Designing a minibinder against ribonuclease VapC

The target is ribonuclease VapC, an RNA-cleaving enzyme known from toxin-antitoxin systems. The site is a mostly helical surface, edged by loops, that mixes hydrophobic and charged side chains.

Target sequence: MPRALIDTTVLFAAVYRRDSSHEAALPILKGTDRGSLPEAVVLDYVLAETLNGLTTHAGHNAAVDLLDRIEENSCFHIDSLNADAFATGKALFRQHEPLSFVDSCIIAYMQTEGLGYLYAFDDDFDAIEDVYRLDTATNPYDPN

Starting binder, 72 residues: HDPEEDIDPTVFSGGNPVDRARYLVRQLRRALAGADVSEARRSLPDEEAELFASREGIEASLAAYEAFLARQ

This is the structural model for those sequences.
């Protein structure tokens, strides 16, 4: 099944109307939900950031509802780093000053799983070899 | 201002019937347990929102969706 990662900046913005990127993010998550875009991998660190942010900005009930919606949706997959991927994430974090630890873990997961596509608004990913960032509701496996 | 109003309910309104049935089962179970499902009802088309209008409707709909999911 074709898959792409979704970064915190896209996931949170799609759900939270007051995010300045809401209008850009919403079509991406709608496309995922409707099957017009690849199935989304949500790394556990991304989920943690998203749920903690939602708890702060919209309350615990909203965060629990998002978790439940992601878990019940067949187009979304929550996953985590294995030990080798975590070691790679630490190495990438040491090497790439502009990247957060979570961003480094996203790249490590992509390298370990052989995934090339990531929906994200942070252009710091553009420096990373073999990571192809998408910031619109474009399906990289069927761009037309 | 209610902070939950800042959540966009349309993100997960896609057409996959199995995913939709899972959502509805969760909300119908919450309604039977006495939870507040008014936001879920407002986000649904009128025909689906009417499933929550009576205990009999909730119980019948829950049974039907659970049977549907059991076949998937």
């Amino acid at each position: 099944m074709p898959r792409a990662l979704i970064d915190t900046t896209v996931l949170f913005a799609a759900v939270y109307r007051r995010d300045s990127s809401h209008e850009a993010a919403l079509p991406i998550l709608k496309g995922t939900d409707r099957g017009s875009l690849p199935e989304a991998v949500v790394l556990d660190y991304v989920l943690a950031e998203t749920l903690n942010g939602l708890t702060t900005h919209a309350g615990h009930n909203a965060a629990v509802d998002l978790l439940d919606r992601i878990e019940e949706n067949s187009c979304f997959h929550i996953d985590s780093l294995n030990a080798d991927a975590f070691a790679t994430g630490k190495a990438l974090f040491r090497q790439h000053e502009p990247l957060s630890f979570v961003d480094s873990c996203i790249i490590a997961y992509m390298q370990t799983e052989g995934l090339g596509y990531l929906y994200a608004f942070d252009d710091d990913f553009d420096a990373i070899e073999d990571v192809y960032r998408l910031d619109t509701a474009t399906n990289p496996y069927d761009p037309n | 201002h209610d902070p939950e109003e800042d959540i966009d309910p349309t993100v997960f309104s896609g057409g996959n019937p199995v995913d939709r049935a899972r959502y509805l089962v969760r909300q119908l179970r919450r309604a039977l347990a006495g939870a507040d499902v008014s936001e879920a009802r407002r986000s649904l088309p009128d025909e689906e929102a009417e499933l929550f209008a009576s205990r009999e409707g909730i119980e019948a709909s829950l049974a039907a969706y659970e049977a549907f999911l059991a076949r998937q």

The binder's N-terminal loop initially runs past target V15, L26 and F76, while its first helix lies against the target's stretch from D65 to S74. Every structure and binding effect described here is computed rather than measured. Each candidate is made from, and compared with, the best design so far, called the incumbent.

Binder S43, in the second helix, has no steady contact with the target. Does S43A outperform the incumbent? No, predicted binding is on par, and the starting design stays. Alanine makes no lasting contact either, which probably explains the tie.

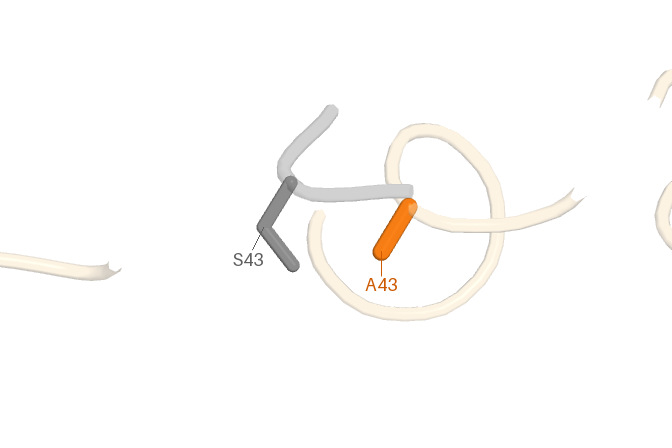
S43A, with no target residue near enough to draw; close-ups show the old side chain in gray, the new in orange and any target residues in blue. Dashes in these pictures mark polar contacts in a single prediction; only those that persist from model to model count as bonds in the text.

Binder Y23, in the first helix, rests against target R69 and E72. Is Y23R expected to keep, gain or lose binding? It is likely to lose binding and is dropped. Arginine still touches E72 but no longer R69, whose positive side chain plausibly favors an aromatic neighbor over a like charge.

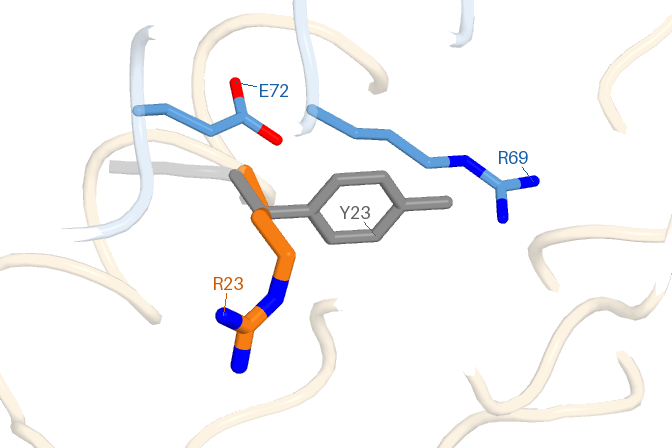
Y23R beside target R69 and E72.

Binder G14, in the N-terminal loop, makes a backbone hydrogen bond to target D33. Does G14D do anything to binding? Yes, it strengthens predicted binding, and this candidate becomes the incumbent. Aspartate keeps the backbone bond and adds salt bridges to target K30 and R34, while binder T10 and S13 gain hydrogen bonds to K30. The negative charge seems to fasten the loop to this basic patch.

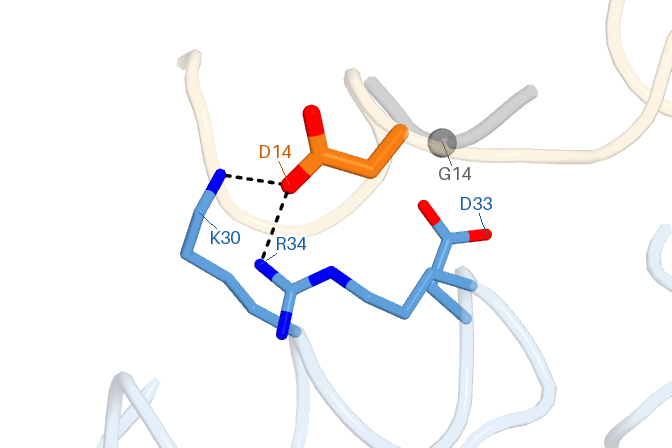
G14D with target K30, D33 and R34.

Binder L51 sits in the third helix, without steady target contact. Is L51M a stronger or weaker binder than the incumbent? Neither, as modelled, so it is not kept. Methionine also stays out of the interface, the likely reason it matters so little.

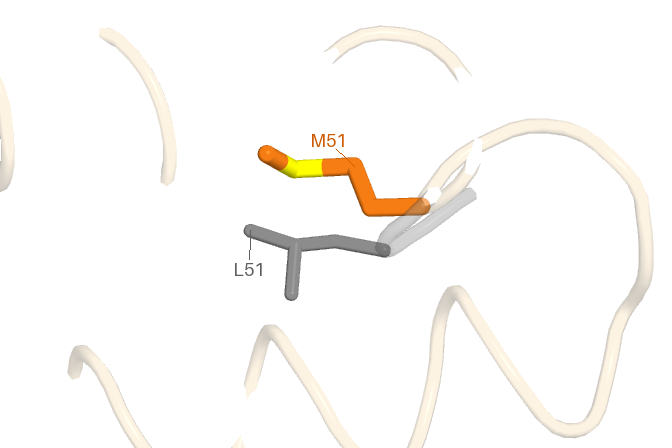
L51M, with no target residue close enough to draw.

Binder D14 pairs with target K30 and R34 and bonds to D33 through its backbone. Is D14Y good or bad news? It is bad news for predicted binding, so aspartate stays. Tyrosine gives up those contacts and hydrogen-bonds to target E72 instead. A bulky, neutral ring presumably cannot replace the charge pairing.

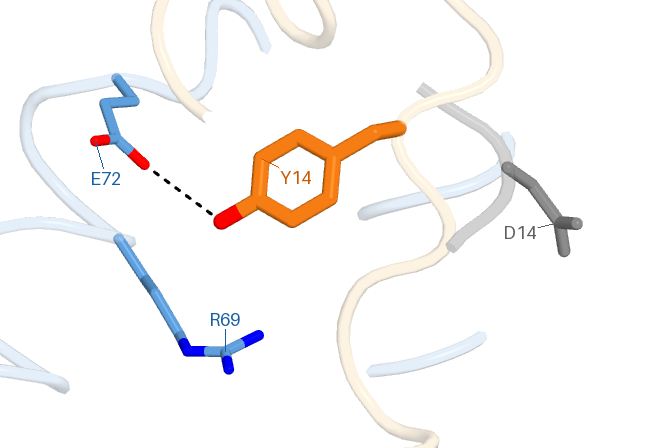
D14Y near target R69 and E72, with the old binder laid onto the new pose.

In the loop, binder E5 makes a backbone hydrogen bond to target R17, while binder D14 holds target K30 and R34. Is binding tighter or looser after E5R with D14S? Looser, by prediction, and neither is kept. R5 retains the backbone bond, but S14 trades the salt bridges for a hydrogen bond to target R69. The lost charge is a plausible cause, though the substitutions are not tested separately.

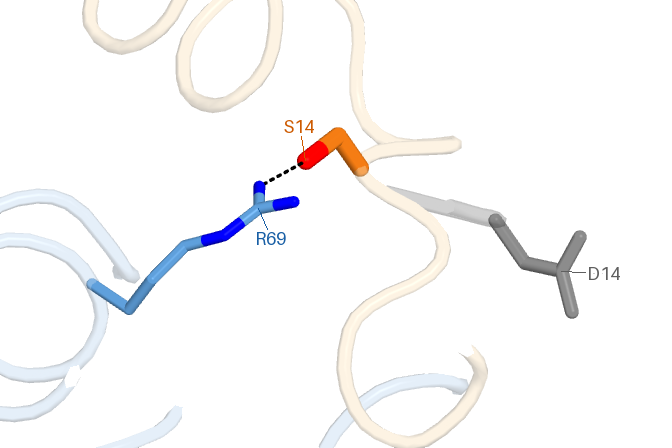
D14S near target R69, with the old binder laid onto the new pose.

Binder S13, also in the loop, hydrogen-bonds to target K30. Does S13Y outperform the incumbent? No, it is predicted to underperform by a wide margin and is discarded. Tyrosine only grazes target D33 and R69, and binder T10 loses its bond to K30. The ring may be too large for the loop to keep its seat.

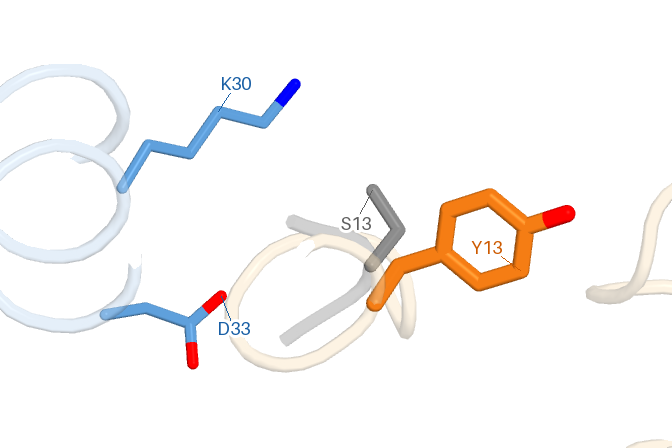
S13Y with target K30 and D33.

The binder's loop residue F12 nestles among target D33, L66, R69 and F76, with a backbone hydrogen bond to R69. Should F12K keep, gain or lose binding? It is expected to lose a great deal, so phenylalanine stays. Lysine merely brushes target D33, R69 and N73. A flexible, charged chain is probably a poor match for hydrophobic L66 and F76.

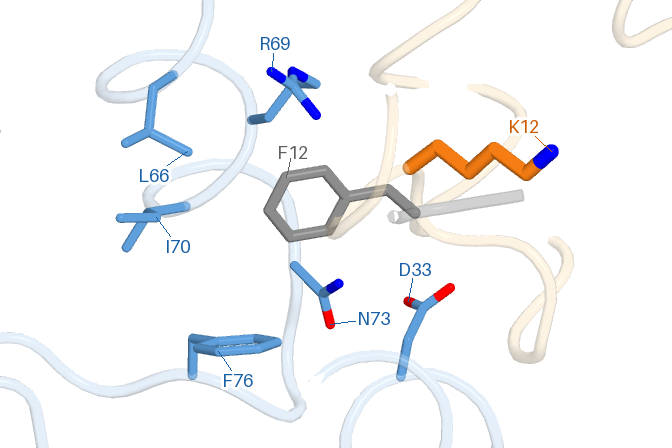
F12K among target D33, L66, R69, I70, N73 and F76.

Binder F12 occupies that same patch, and binder D19, in the first helix, touches target N73 and hydrogen-bonds to S74. Does F12Q with D19S change binding at all? Yes, predicted binding weakens sharply, and the pair is dropped. No reliable bound arrangement emerges, so there are no new contacts to interpret. Losing the aromatic ring would fit the F12K result, but D19S may contribute.

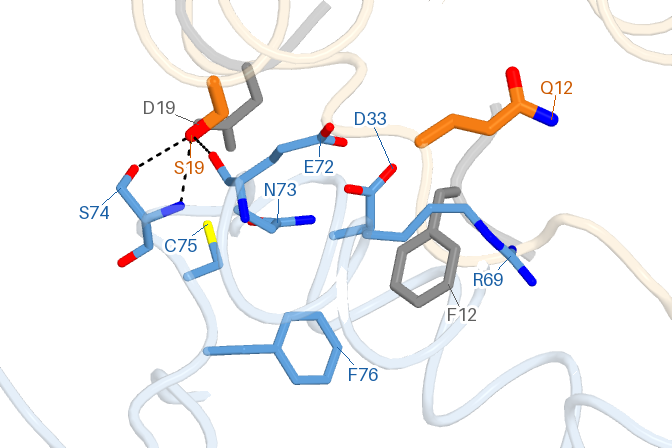
F12Q and D19S with target D33, R69, N73, S74 and F76.

Binder D14 forms salt bridges with target K30 and R34. Is D14R a stronger or weaker binder than the incumbent? Much weaker, as computed, and it is set aside. Arginine ends up near the like charge of target R69, and binder T10 and S13 lose their bonds to K30. Reversing the charge probably turns attraction to the basic patch into repulsion.

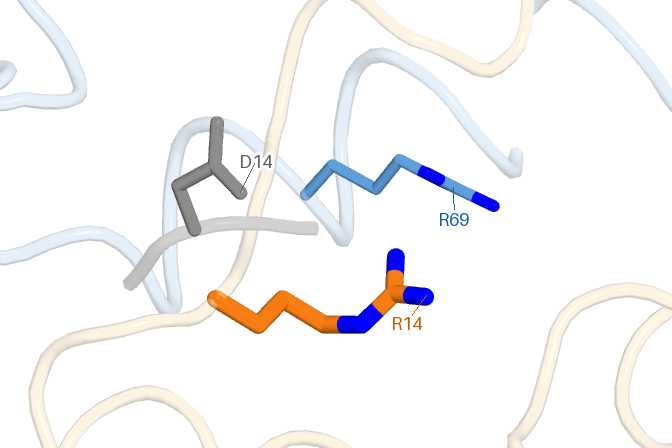
D14R near target R69, with the old binder laid onto the new pose.

Binder H1, at the chain's tip, skims target R18, and binder V11, in the loop, lies against target V15, L26 and L29. Is H1E with V11I good or bad news? Very bad news for predicted binding, and neither is carried forward. E1 has no steady contact, while I11 keeps valine's partners and adds target A14. However, the neighboring loop loses contacts with target K30 and D33. The extra bulk may displace it, though H1E cannot be ruled out.

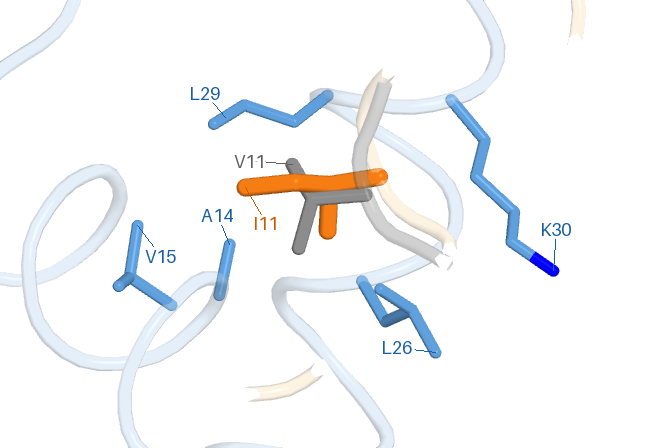
V11I with target A14, V15, L26, L29 and K30.

Binder D14 pairs with target K30 and R34, while binder D19 bonds to target S74 and sits near the like-charged D33. Is binding tighter or looser after D14G with D19S? It is modelled as looser, and the incumbent stands. S19 hydrogen-bonds to target N73 and S74, but G14 keeps only its backbone bond to D33. Undoing the earlier gain could explain the result, leaving the effect of D19S uncertain.

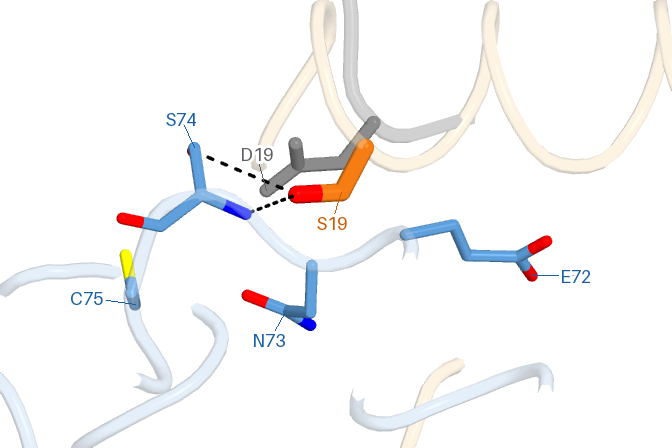
D19S with target E72, N73, S74 and C75.

In the loop, binder I7 leans on target V15, L54, A58 and A62, and binder V11 on target V15, L26 and L29. Does I7V with V11L outperform the incumbent? No, predicted binding falls far short, and the pair is rejected. V7 makes only glancing contacts, and L11 picks up target A14 but loses L26. Leucine may fit this hydrophobic surface poorly, although this candidate cannot separate the two effects.

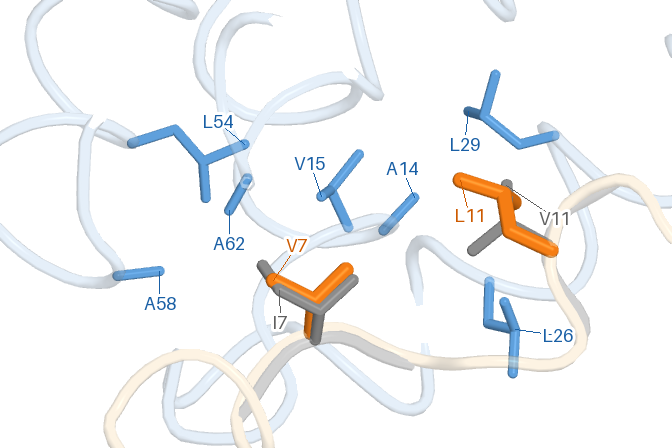
I7V and V11L with target A14, V15, L26, L29, L54, A58 and A62.

Binder I7 touches target V15, L54, A58 and A62, whereas binder E39, in the second helix, has no steady target partner. Is I7V with E39H expected to keep, gain or lose binding? It is likely to gain, and both substitutions enter the incumbent. V7 again touches only lightly, but H39 settles against target A62 and D65, and binder Y23 gains contacts with target D65 and D68. Removing a negative charge near this acidic stretch may help, though neither substitution is tested alone.

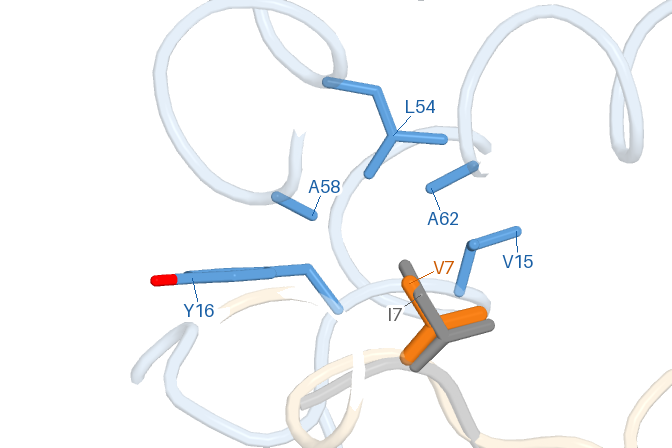
I7V with target V15, Y16, L54, A58 and A62.

Binder D36, in the loop before the second helix, lies against target N61 and hydrogen-bonds to it. Does D36T make any difference? Yes, it weakens predicted binding and is not kept. Threonine scarcely reaches N61, and binder Y23 loses a hydrogen bond to target R69. Aspartate's carboxylate is probably the better partner for the asparagine amide.

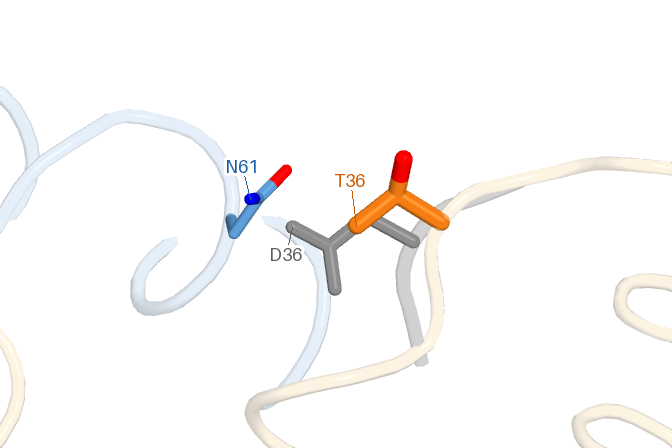
D36T beside target N61.

The binder's loop residue D8 bonds backbone to backbone with target V15 and also hydrogen-bonds to target H22. Is D8P a stronger or weaker binder than the incumbent? Weaker, by prediction, so aspartate stays. Proline rests on target R17 and makes neither bond. It lacks both a backbone amide hydrogen and a polar side chain, which likely explains the loss.

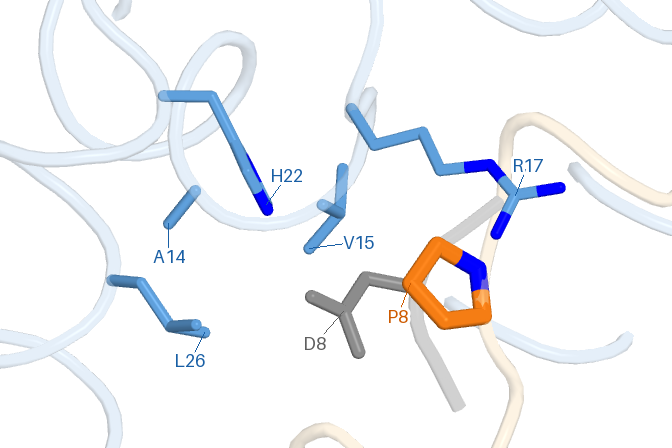
D8P with target A14, V15, R17, H22 and L26.

Binder Y23 now lies across target D65, D68, R69 and E72, hydrogen-bonding to D65 and R69. Is Y23R good or bad news in this setting? Very bad news for modelled binding, and tyrosine stays. Arginine loses those contacts and sits near the positive R69, while binder T10 and D14 let go of target K30. The penalty is larger than before, perhaps because tyrosine now does more.

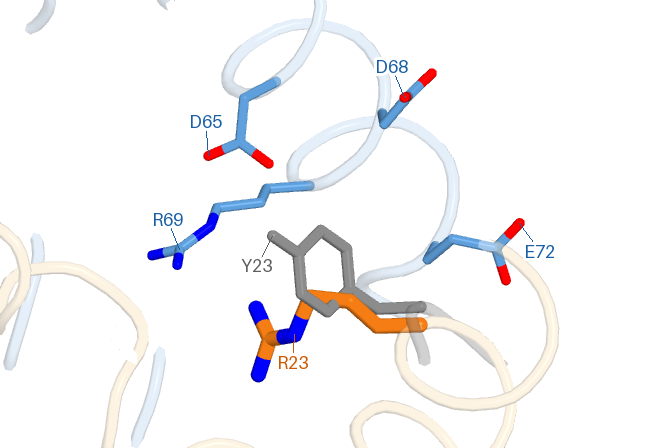
Y23R with target D65, D68, R69 and E72.

Binder E4, early in the loop, hydrogen-bonds to target N61. Is binding tighter or looser after E4L? Tighter, as predicted, and this candidate becomes the incumbent. Leucine has no steady target contact, so its own contacts do not explain the gain. Binder D8 now touches target R17 and L26, and binder S13 regains its bond to target K30, suggesting an indirect effect on how the loop lies.

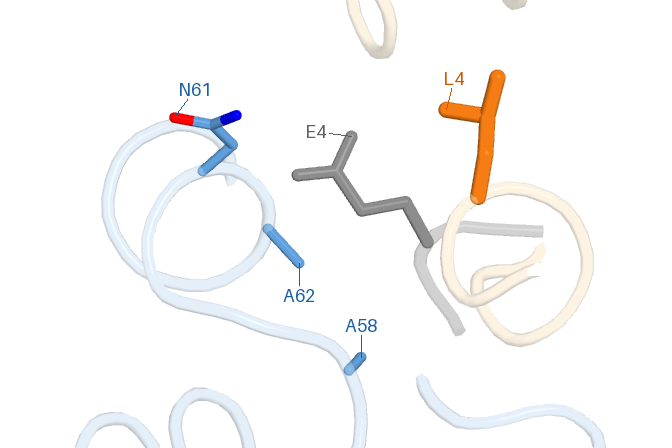
E4L with target A58, N61 and A62.

Binder T10, midway along the loop, makes a backbone hydrogen bond to target K30. Does T10E outperform the incumbent? No, it is predicted to underperform and is dropped. Glutamate replaces that bond with a salt bridge to K30, and binder D8 loses touch with target L26. Since K30 already pairs with binder D14, another acid may add too little to repay the lost backbone bond.

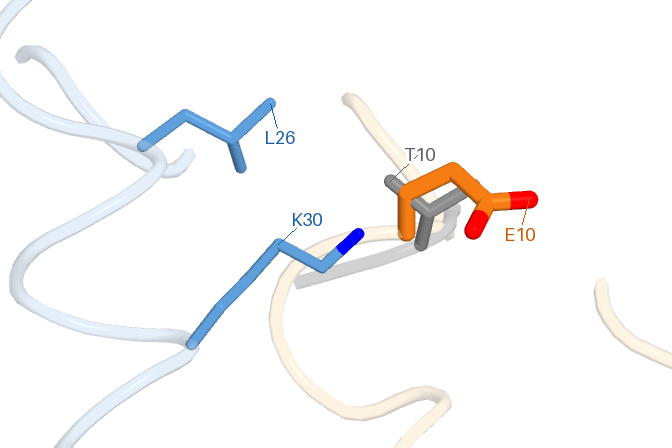
T10E with target L26 and K30.

The best design overall carries E4L, I7V, G14D and E39H. It is predicted to bind far better than the start, and its interface is modelled with confidence.

Final sequence: HDPLEDVDPTVFSDGNPVDRARYLVRQLRRALAGADVSHARRSLPDEEAELFASREGIEASLAAYEAFLARQ

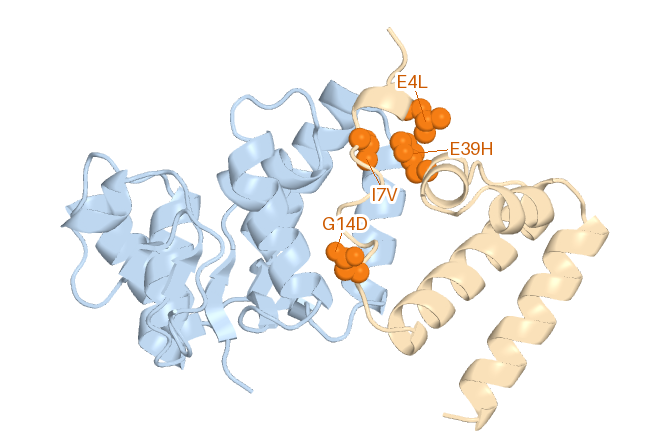
The whole final complex, with the target in pale blue, the binder in pale orange and side chains that differ from the start as orange spheres.

What does this target want from a binder? The predictions favor a closely fitted loop, with aspartate at binder position 14 facing target K30 and R34, and phenylalanine at 12 against target L66 and F76. Around these they favor a small, polar serine at 13, threonine at 10, and aspartate at 8 bonding to target V15 and H22. Valine looks preferable to larger side chains at 11, though that evidence comes from paired substitutions.

Beyond the loop, the predictions favor tyrosine at binder position 23 across target D65 and R69, and aspartate at 36 beside target N61. Binder R22, R26 and R30 form salt bridges along the target's acidic D68, E71 and E72, but are never varied. Histidine at 39 with valine at 7 helps as a pair, and leucine at 4 helps without steady contact.

The predictions argue against positive charge at binder positions 12, 14 and 23, loss of the acid at 14, a bulky ring at 13 and proline at 8. They also caution against gaining one contact at the expense of the loop's existing hydrogen bonds.